Q: The target is a putative HTH-domain transcriptional regulator from Halapricum desulfuricans.

Target sequence: MAESTVSQRGWELVAEHDGMALVLGAIVELDPAESYTRAELADAAGMSLKDLYLSETITALTDIGLLDRDESDGEVTYAIDDDSPVYERAVGFEQALTE

Starting minibinder: SKTYAEVLAEKADEVARRKYPEDADELIIAARRIIAVFEPKLSRGRELSEKIKQLFVDFAGPFGPEMADIFKEALELTAEVMAAQ

A: All structures and binding effects discussed here are computed predictions, not experimental measurements.

Q: What does Ile52Gln, in the binder's helix 3, do in the first round?

A: The modelled interface improves greatly, and this variant becomes the reference, the design that further substitutions build on. Ile52 lies against target Phe93 and Ala96. Glutamine gives up Phe93 but stays on Ala96 and hydrogen-bonds to its backbone, which may anchor the helix more precisely.

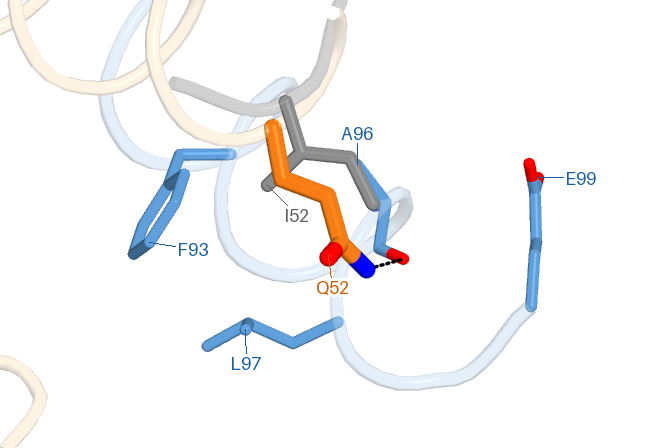
Ile52Gln beside target Phe93 and Ala96, with the old side chain gray, the new one orange and target residues blue. The close-ups each come from a single predicted structure, whose polar contacts are dashed; the text follows the consensus of the predictions, so the two can differ.

Q: What about Phe63Met, in the same helix?

A: Predicted binding is sharply reduced, so Phe63 stays. The backbone hydrogen bond to target Trp11 survives, but contact with target Val14 disappears, as does binder Gln52's packing against Ala96. A flexible methionine probably fills this space less well than a rigid ring.

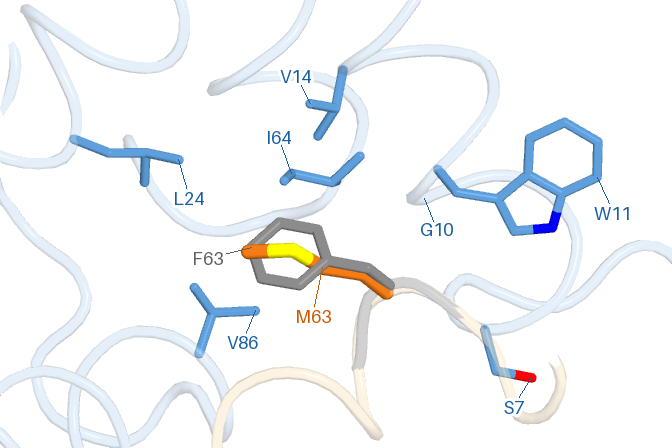
Phe63Met with target Gly10, Trp11 and Val14.

Q: And Phe38Leu, in helix 2?

A: It underperforms badly in silico and is dropped. Phe38 rests against target Ala90, Phe93 and Glu94. The leucine variant cannot be placed reliably, so a need for the broader aromatic surface is only an inference.

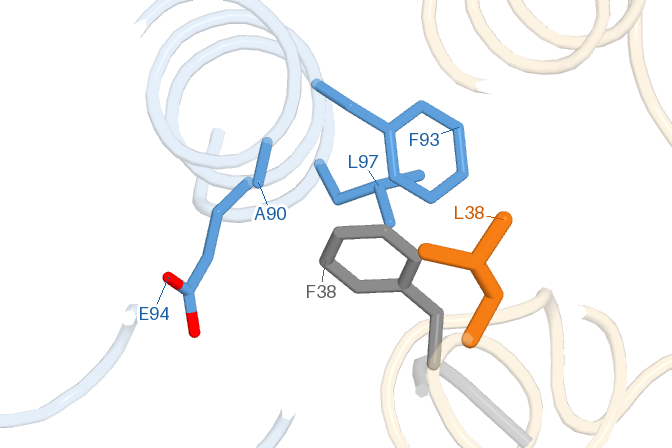
Phe38Leu with target Ala90, Phe93, Glu94 and Leu97.

Q: How does Ala30Leu, also in helix 2, fare?

A: The modelled interface deteriorates severely, and alanine is kept. Leucine still touches target Trp11 and Val14, but binder Asp23 loses its packing against Trp11, and binder Glu66 its hydrogen bond to it. The added bulk seems to disrupt a close fit.

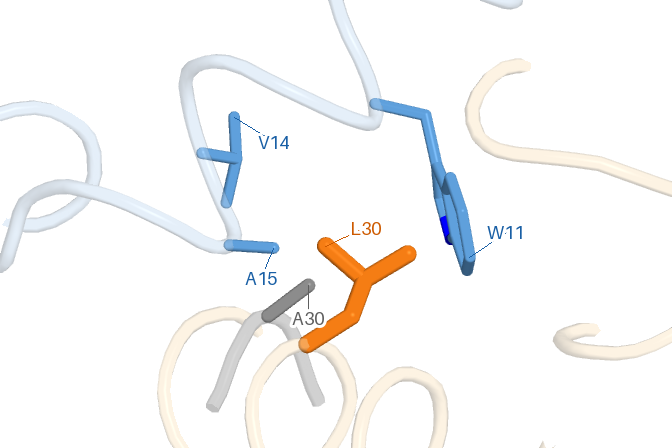
Ala30Leu with target Trp11, Val14 and Ala15.

Q: What happens with Phe59Arg/Pro62Ser, both in helix 3?

A: The pair is predicted to weaken binding greatly and is discarded. In the reference, Phe59 contacts target Leu24, Arg89 and Ala90, while Pro62 meets Pro85, Val86 and Arg89. The variant has no dependable binding geometry. A new positive charge near Arg89 could be unfavorable, but the two effects cannot be separated.

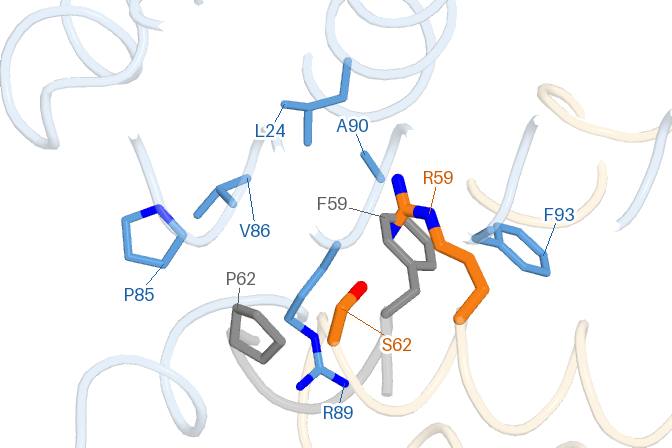
Phe59Arg/Pro62Ser with target Leu24, Pro85, Val86, Arg89 and Ala90.

Q: And Ala36Val/Met67Asn, in helices 2 and 4?

A: Predicted binding is much reduced, so neither is kept. Ala36 only grazes target Ala21, and Met67 leans on target Trp11. Valine might crowd the interface, or polar asparagine might cover the tryptophan poorly, but the variant's placement is too uncertain to tell.

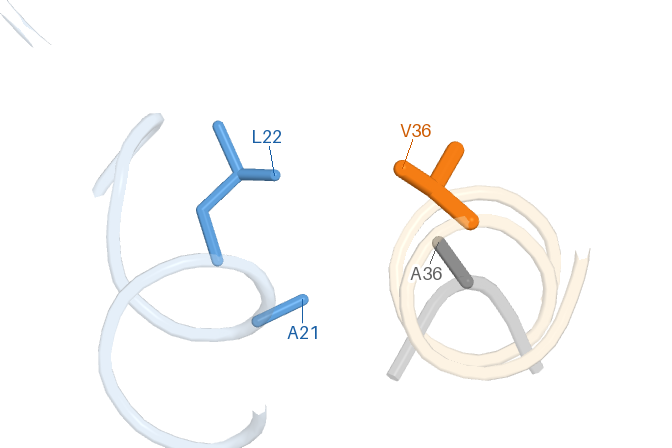
Ala36Val with target Ala21 and Leu22.

Q: What comes of Leu42Trp/Pro62Glu, in the loop after helix 2 and in helix 3?

A: The pair outperforms the reference in silico and replaces it. Leu42 only brushes target Phe93 and Leu97, whereas tryptophan settles against Phe93. Glu62 keeps proline's contacts and adds a salt bridge to target Arg89. Binder Asp58 now pairs with that arginine too, although Phe59 loses target Leu24. Charge pairing and added packing could both contribute.

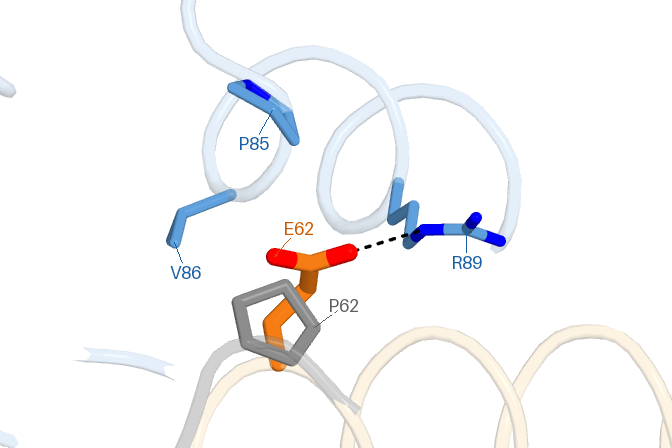
Pro62Glu with target Pro85, Val86 and Arg89.

Q: What does Lys41Tyr do in that loop?

A: Predicted binding is essentially unchanged, and Lys41 stays. Its salt bridges to target Glu29 and Glu94 become hydrogen bonds from tyrosine, while packing against Glu94, Leu97 and Thr98 persists. A neutral polar group apparently serves about as well as a charge.

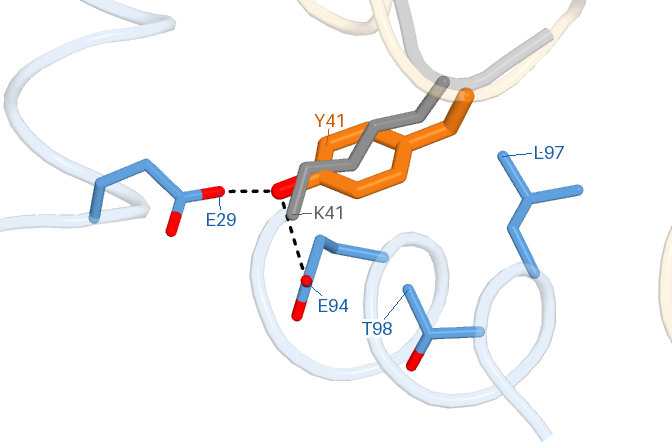
Lys41Tyr with target Glu29, Glu94, Leu97 and Thr98.

Q: And Ala30Ile, back in helix 2?

A: The modelled interface deteriorates, so the reference stands. Isoleucine meets target Ala15 instead of Trp11 and Val14. The binder shifts, and its Asp23 and Glu26 both come off Trp11. As with leucine, there seems to be too little room for a larger side chain.

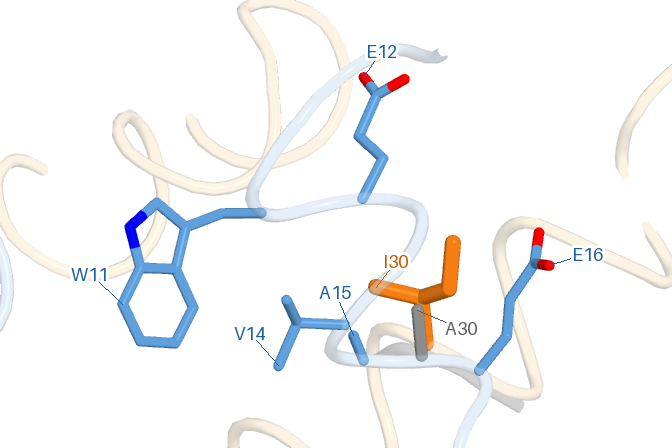
Ala30Ile with target Trp11, Val14 and Ala15.

Q: How does the loop substitution Lys41Asn compare?

A: It roughly matches the reference in silico and is not adopted. Both salt bridges go, but asparagine hydrogen-bonds to target Glu94 and still touches Leu97 and Thr98. This again suggests that the positive charge is dispensable.

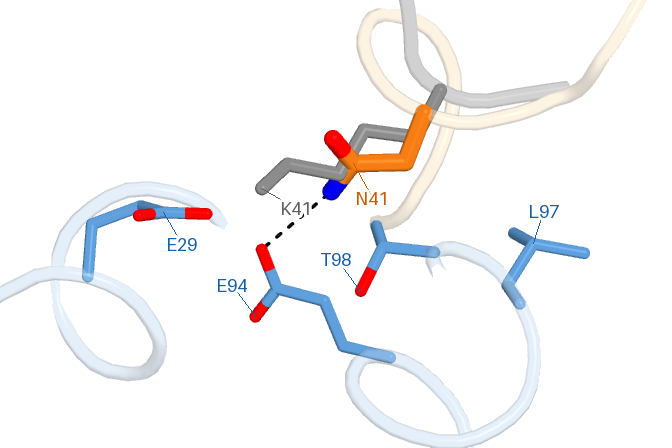
Lys41Asn with target Glu29, Glu94, Leu97 and Thr98.

Q: What about Trp42Leu/Leu55Ala, which restores the loop's leucine and shortens a helix 3 side chain?

A: Predicted binding holds about level, and the reference is retained. Both positions still contact target Phe93. Elsewhere, binder Lys51 gains a salt bridge to target Glu99, and binder Phe38 and Gln52 reach Val28 and Leu97, respectively. These gains may offset the smaller side chains, but tryptophan appears unnecessary in this combination.

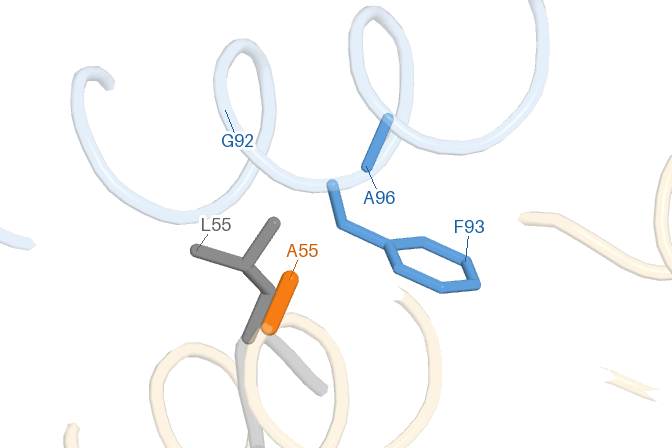
Leu55Ala with target Gly92, Phe93 and Ala96.

Q: And Phe59Val, in helix 3?

A: The modelled interface is about as good as before, and Phe59 remains. Valine keeps target Arg89 but loses Ala90. Binder Asp58 trades its salt bridge with Arg89 for a backbone hydrogen bond, and binder Trp42 picks up target Leu97. An aromatic ring does not seem required at position 59.

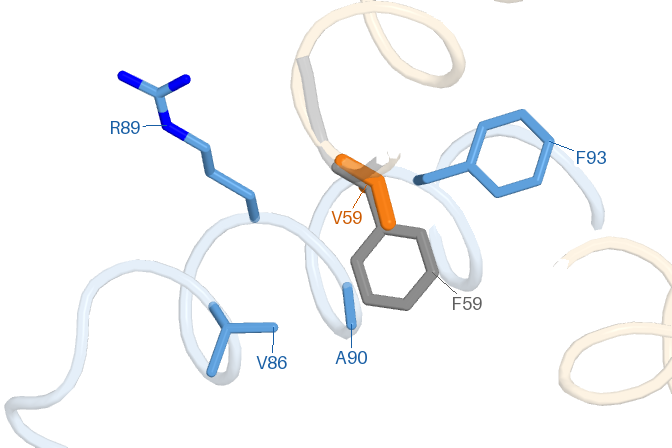
Phe59Val with target Arg89, Ala90 and Phe93.

Q: What follows from Glu62Arg, in the same helix?

A: It is predicted to weaken binding drastically, so Glu62 stays. Arginine still lies against target Pro85, Val86 and Arg89, but a salt bridge gives way to two neighboring positive charges. Binder Asp58 loses its bridge to Arg89 as well. Repulsion is the likely cause.

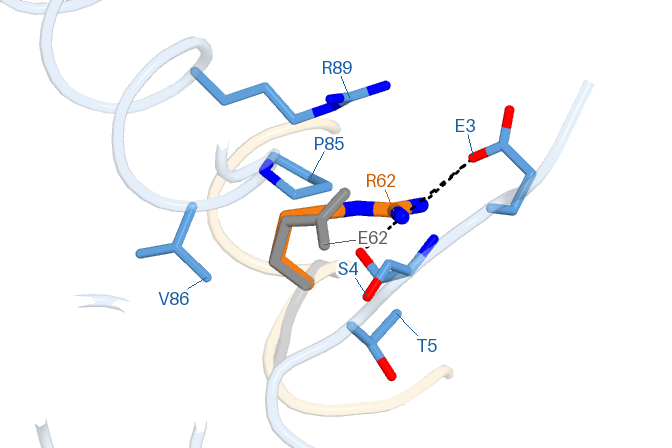
Glu62Arg with target Pro85, Val86 and Arg89.

Q: How does the round with Glu26Asp/Glu62Gln, in helices 2 and 3, turn out?

A: Predicted binding is about the same, and neither is carried forward. Asp26 keeps target Trp11, adds Ala15 and no longer sits close to the like-charged Glu12. Gln62 preserves the packing, though both binder salt bridges to target Arg89 vanish. Unless Asp26 masks a loss, avoiding a positive charge at 62 may matter more than supplying a negative one.

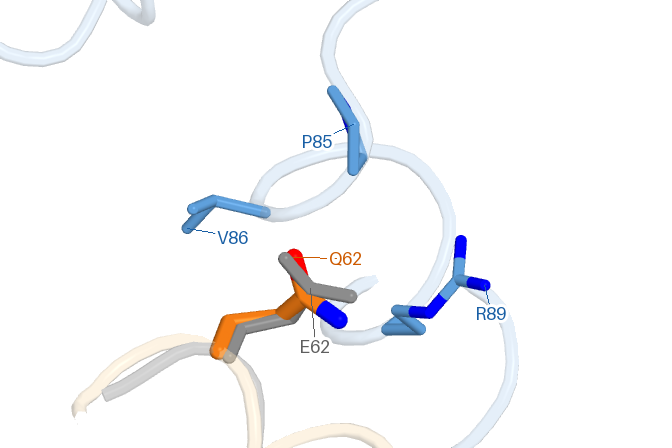
Glu62Gln with target Pro85, Val86 and Arg89.

Q: What about Val37Asp, in helix 2?

A: It underperforms by a wide margin in silico and is set aside. Valine covers target Ala21 and Leu24, while aspartate reaches only Ala21. Binder Arg33 also loses its hydrogen bond to the backbone of target His17, and Phe38 leaves target Ala90. Stripping water from a carboxylate on this nonpolar patch is probably costly.

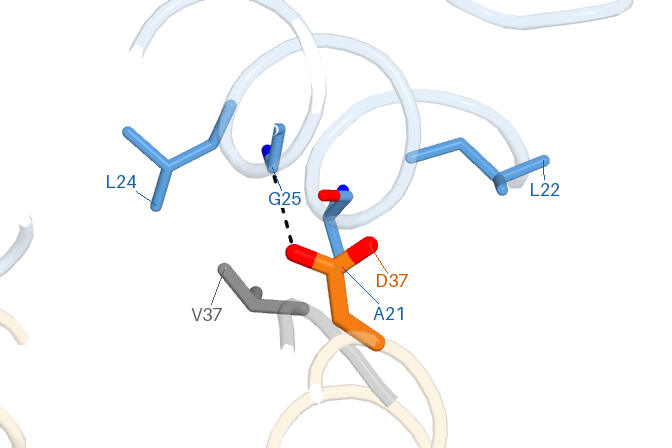
Val37Asp with target Ala21, Leu24 and Gly25.

Q: And Phe56Glu/Phe59Met, in helix 3?

A: The modelled interface deteriorates steeply, so both phenylalanines stay. Phe56 rests on target Phe93, whereas glutamate finds no lasting partner. Met59 keeps target Arg89 and Ala90 and adds Phe93, while the contacts of binder helix 2 rearrange. Since position 59 tolerates valine, losing Phe56 is the likelier cause, though this round does not isolate it.

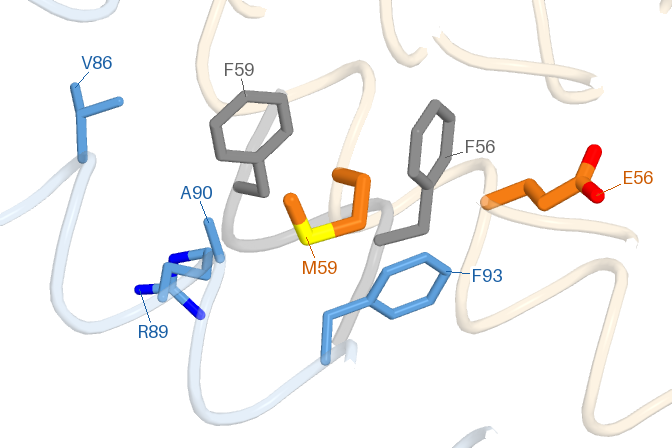
Phe56Glu/Phe59Met with target Arg89, Ala90 and Phe93.

Q: What does Val37Ala/Met67Val do, in helices 2 and 4?

A: Predicted binding is reduced, and the pair is dropped. Ala37 still touches target Ala21 and Leu24, and Val67 still touches Trp11, so the contacts explain little. The smaller side chains may fill these sites less completely, but neither can be singled out.

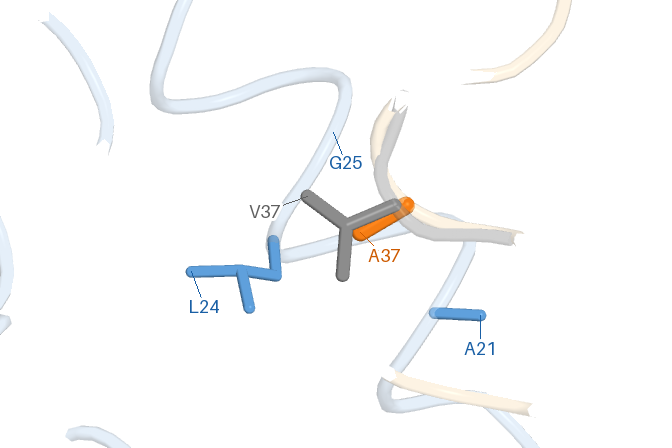
Val37Ala with target Ala21, Leu24 and Gly25.

Q: And Glu66Arg, in helix 4?

A: It performs on a par with the reference in silico, and Glu66 is kept. Arginine loses the hydrogen bond and packing with target Trp11 and sits near the positive Arg9. The contacts do not explain why this is tolerated.

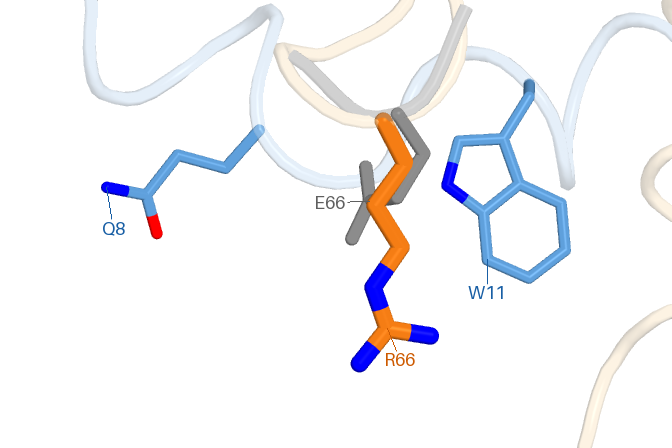
Glu66Arg with target Gln8 and Trp11.

Q: Which design is best overall?

A: The one carrying Leu42Trp/Ile52Gln/Pro62Glu. It far outperforms the start in silico, and its interface is predicted with confidence.

Its sequence: SKTYAEVLAEKADEVARRKYPEDADELIIAARRIIAVFEPKWSRGRELSEKQKQLFVDFAGEFGPEMADIFKEALELTAEVMAAQ

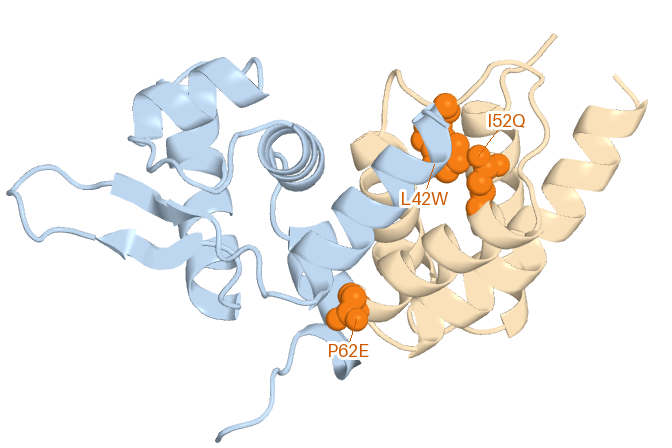
The whole final complex, with the target pale blue, the binder pale orange and the side chains from Leu42Trp/Ile52Gln/Pro62Glu as orange spheres.

Q: What does this target want from a binder?

A: The predictions favor a close nonpolar fit: Phe63 against target Val14, Phe38 against target Ala90 and Phe93, Val37 over target Ala21 and Leu24, and a small Ala30 beside target Trp11. Binder Phe56 and Met67 probably contribute too, though that evidence comes from paired substitutions.

Among polar contacts, they favor Gln52, which bonds to the backbone of target Ala96, and glutamate or perhaps glutamine at binder position 62, beside target Arg89. Binder positions 41, 59 and 66 allow some variety, as do 26, 42 and 55 in the combinations tried. The predictions argue against bulk at 30, a negative charge at 37, a positive charge at 62, and giving up the aromatic rings at 38 and 63.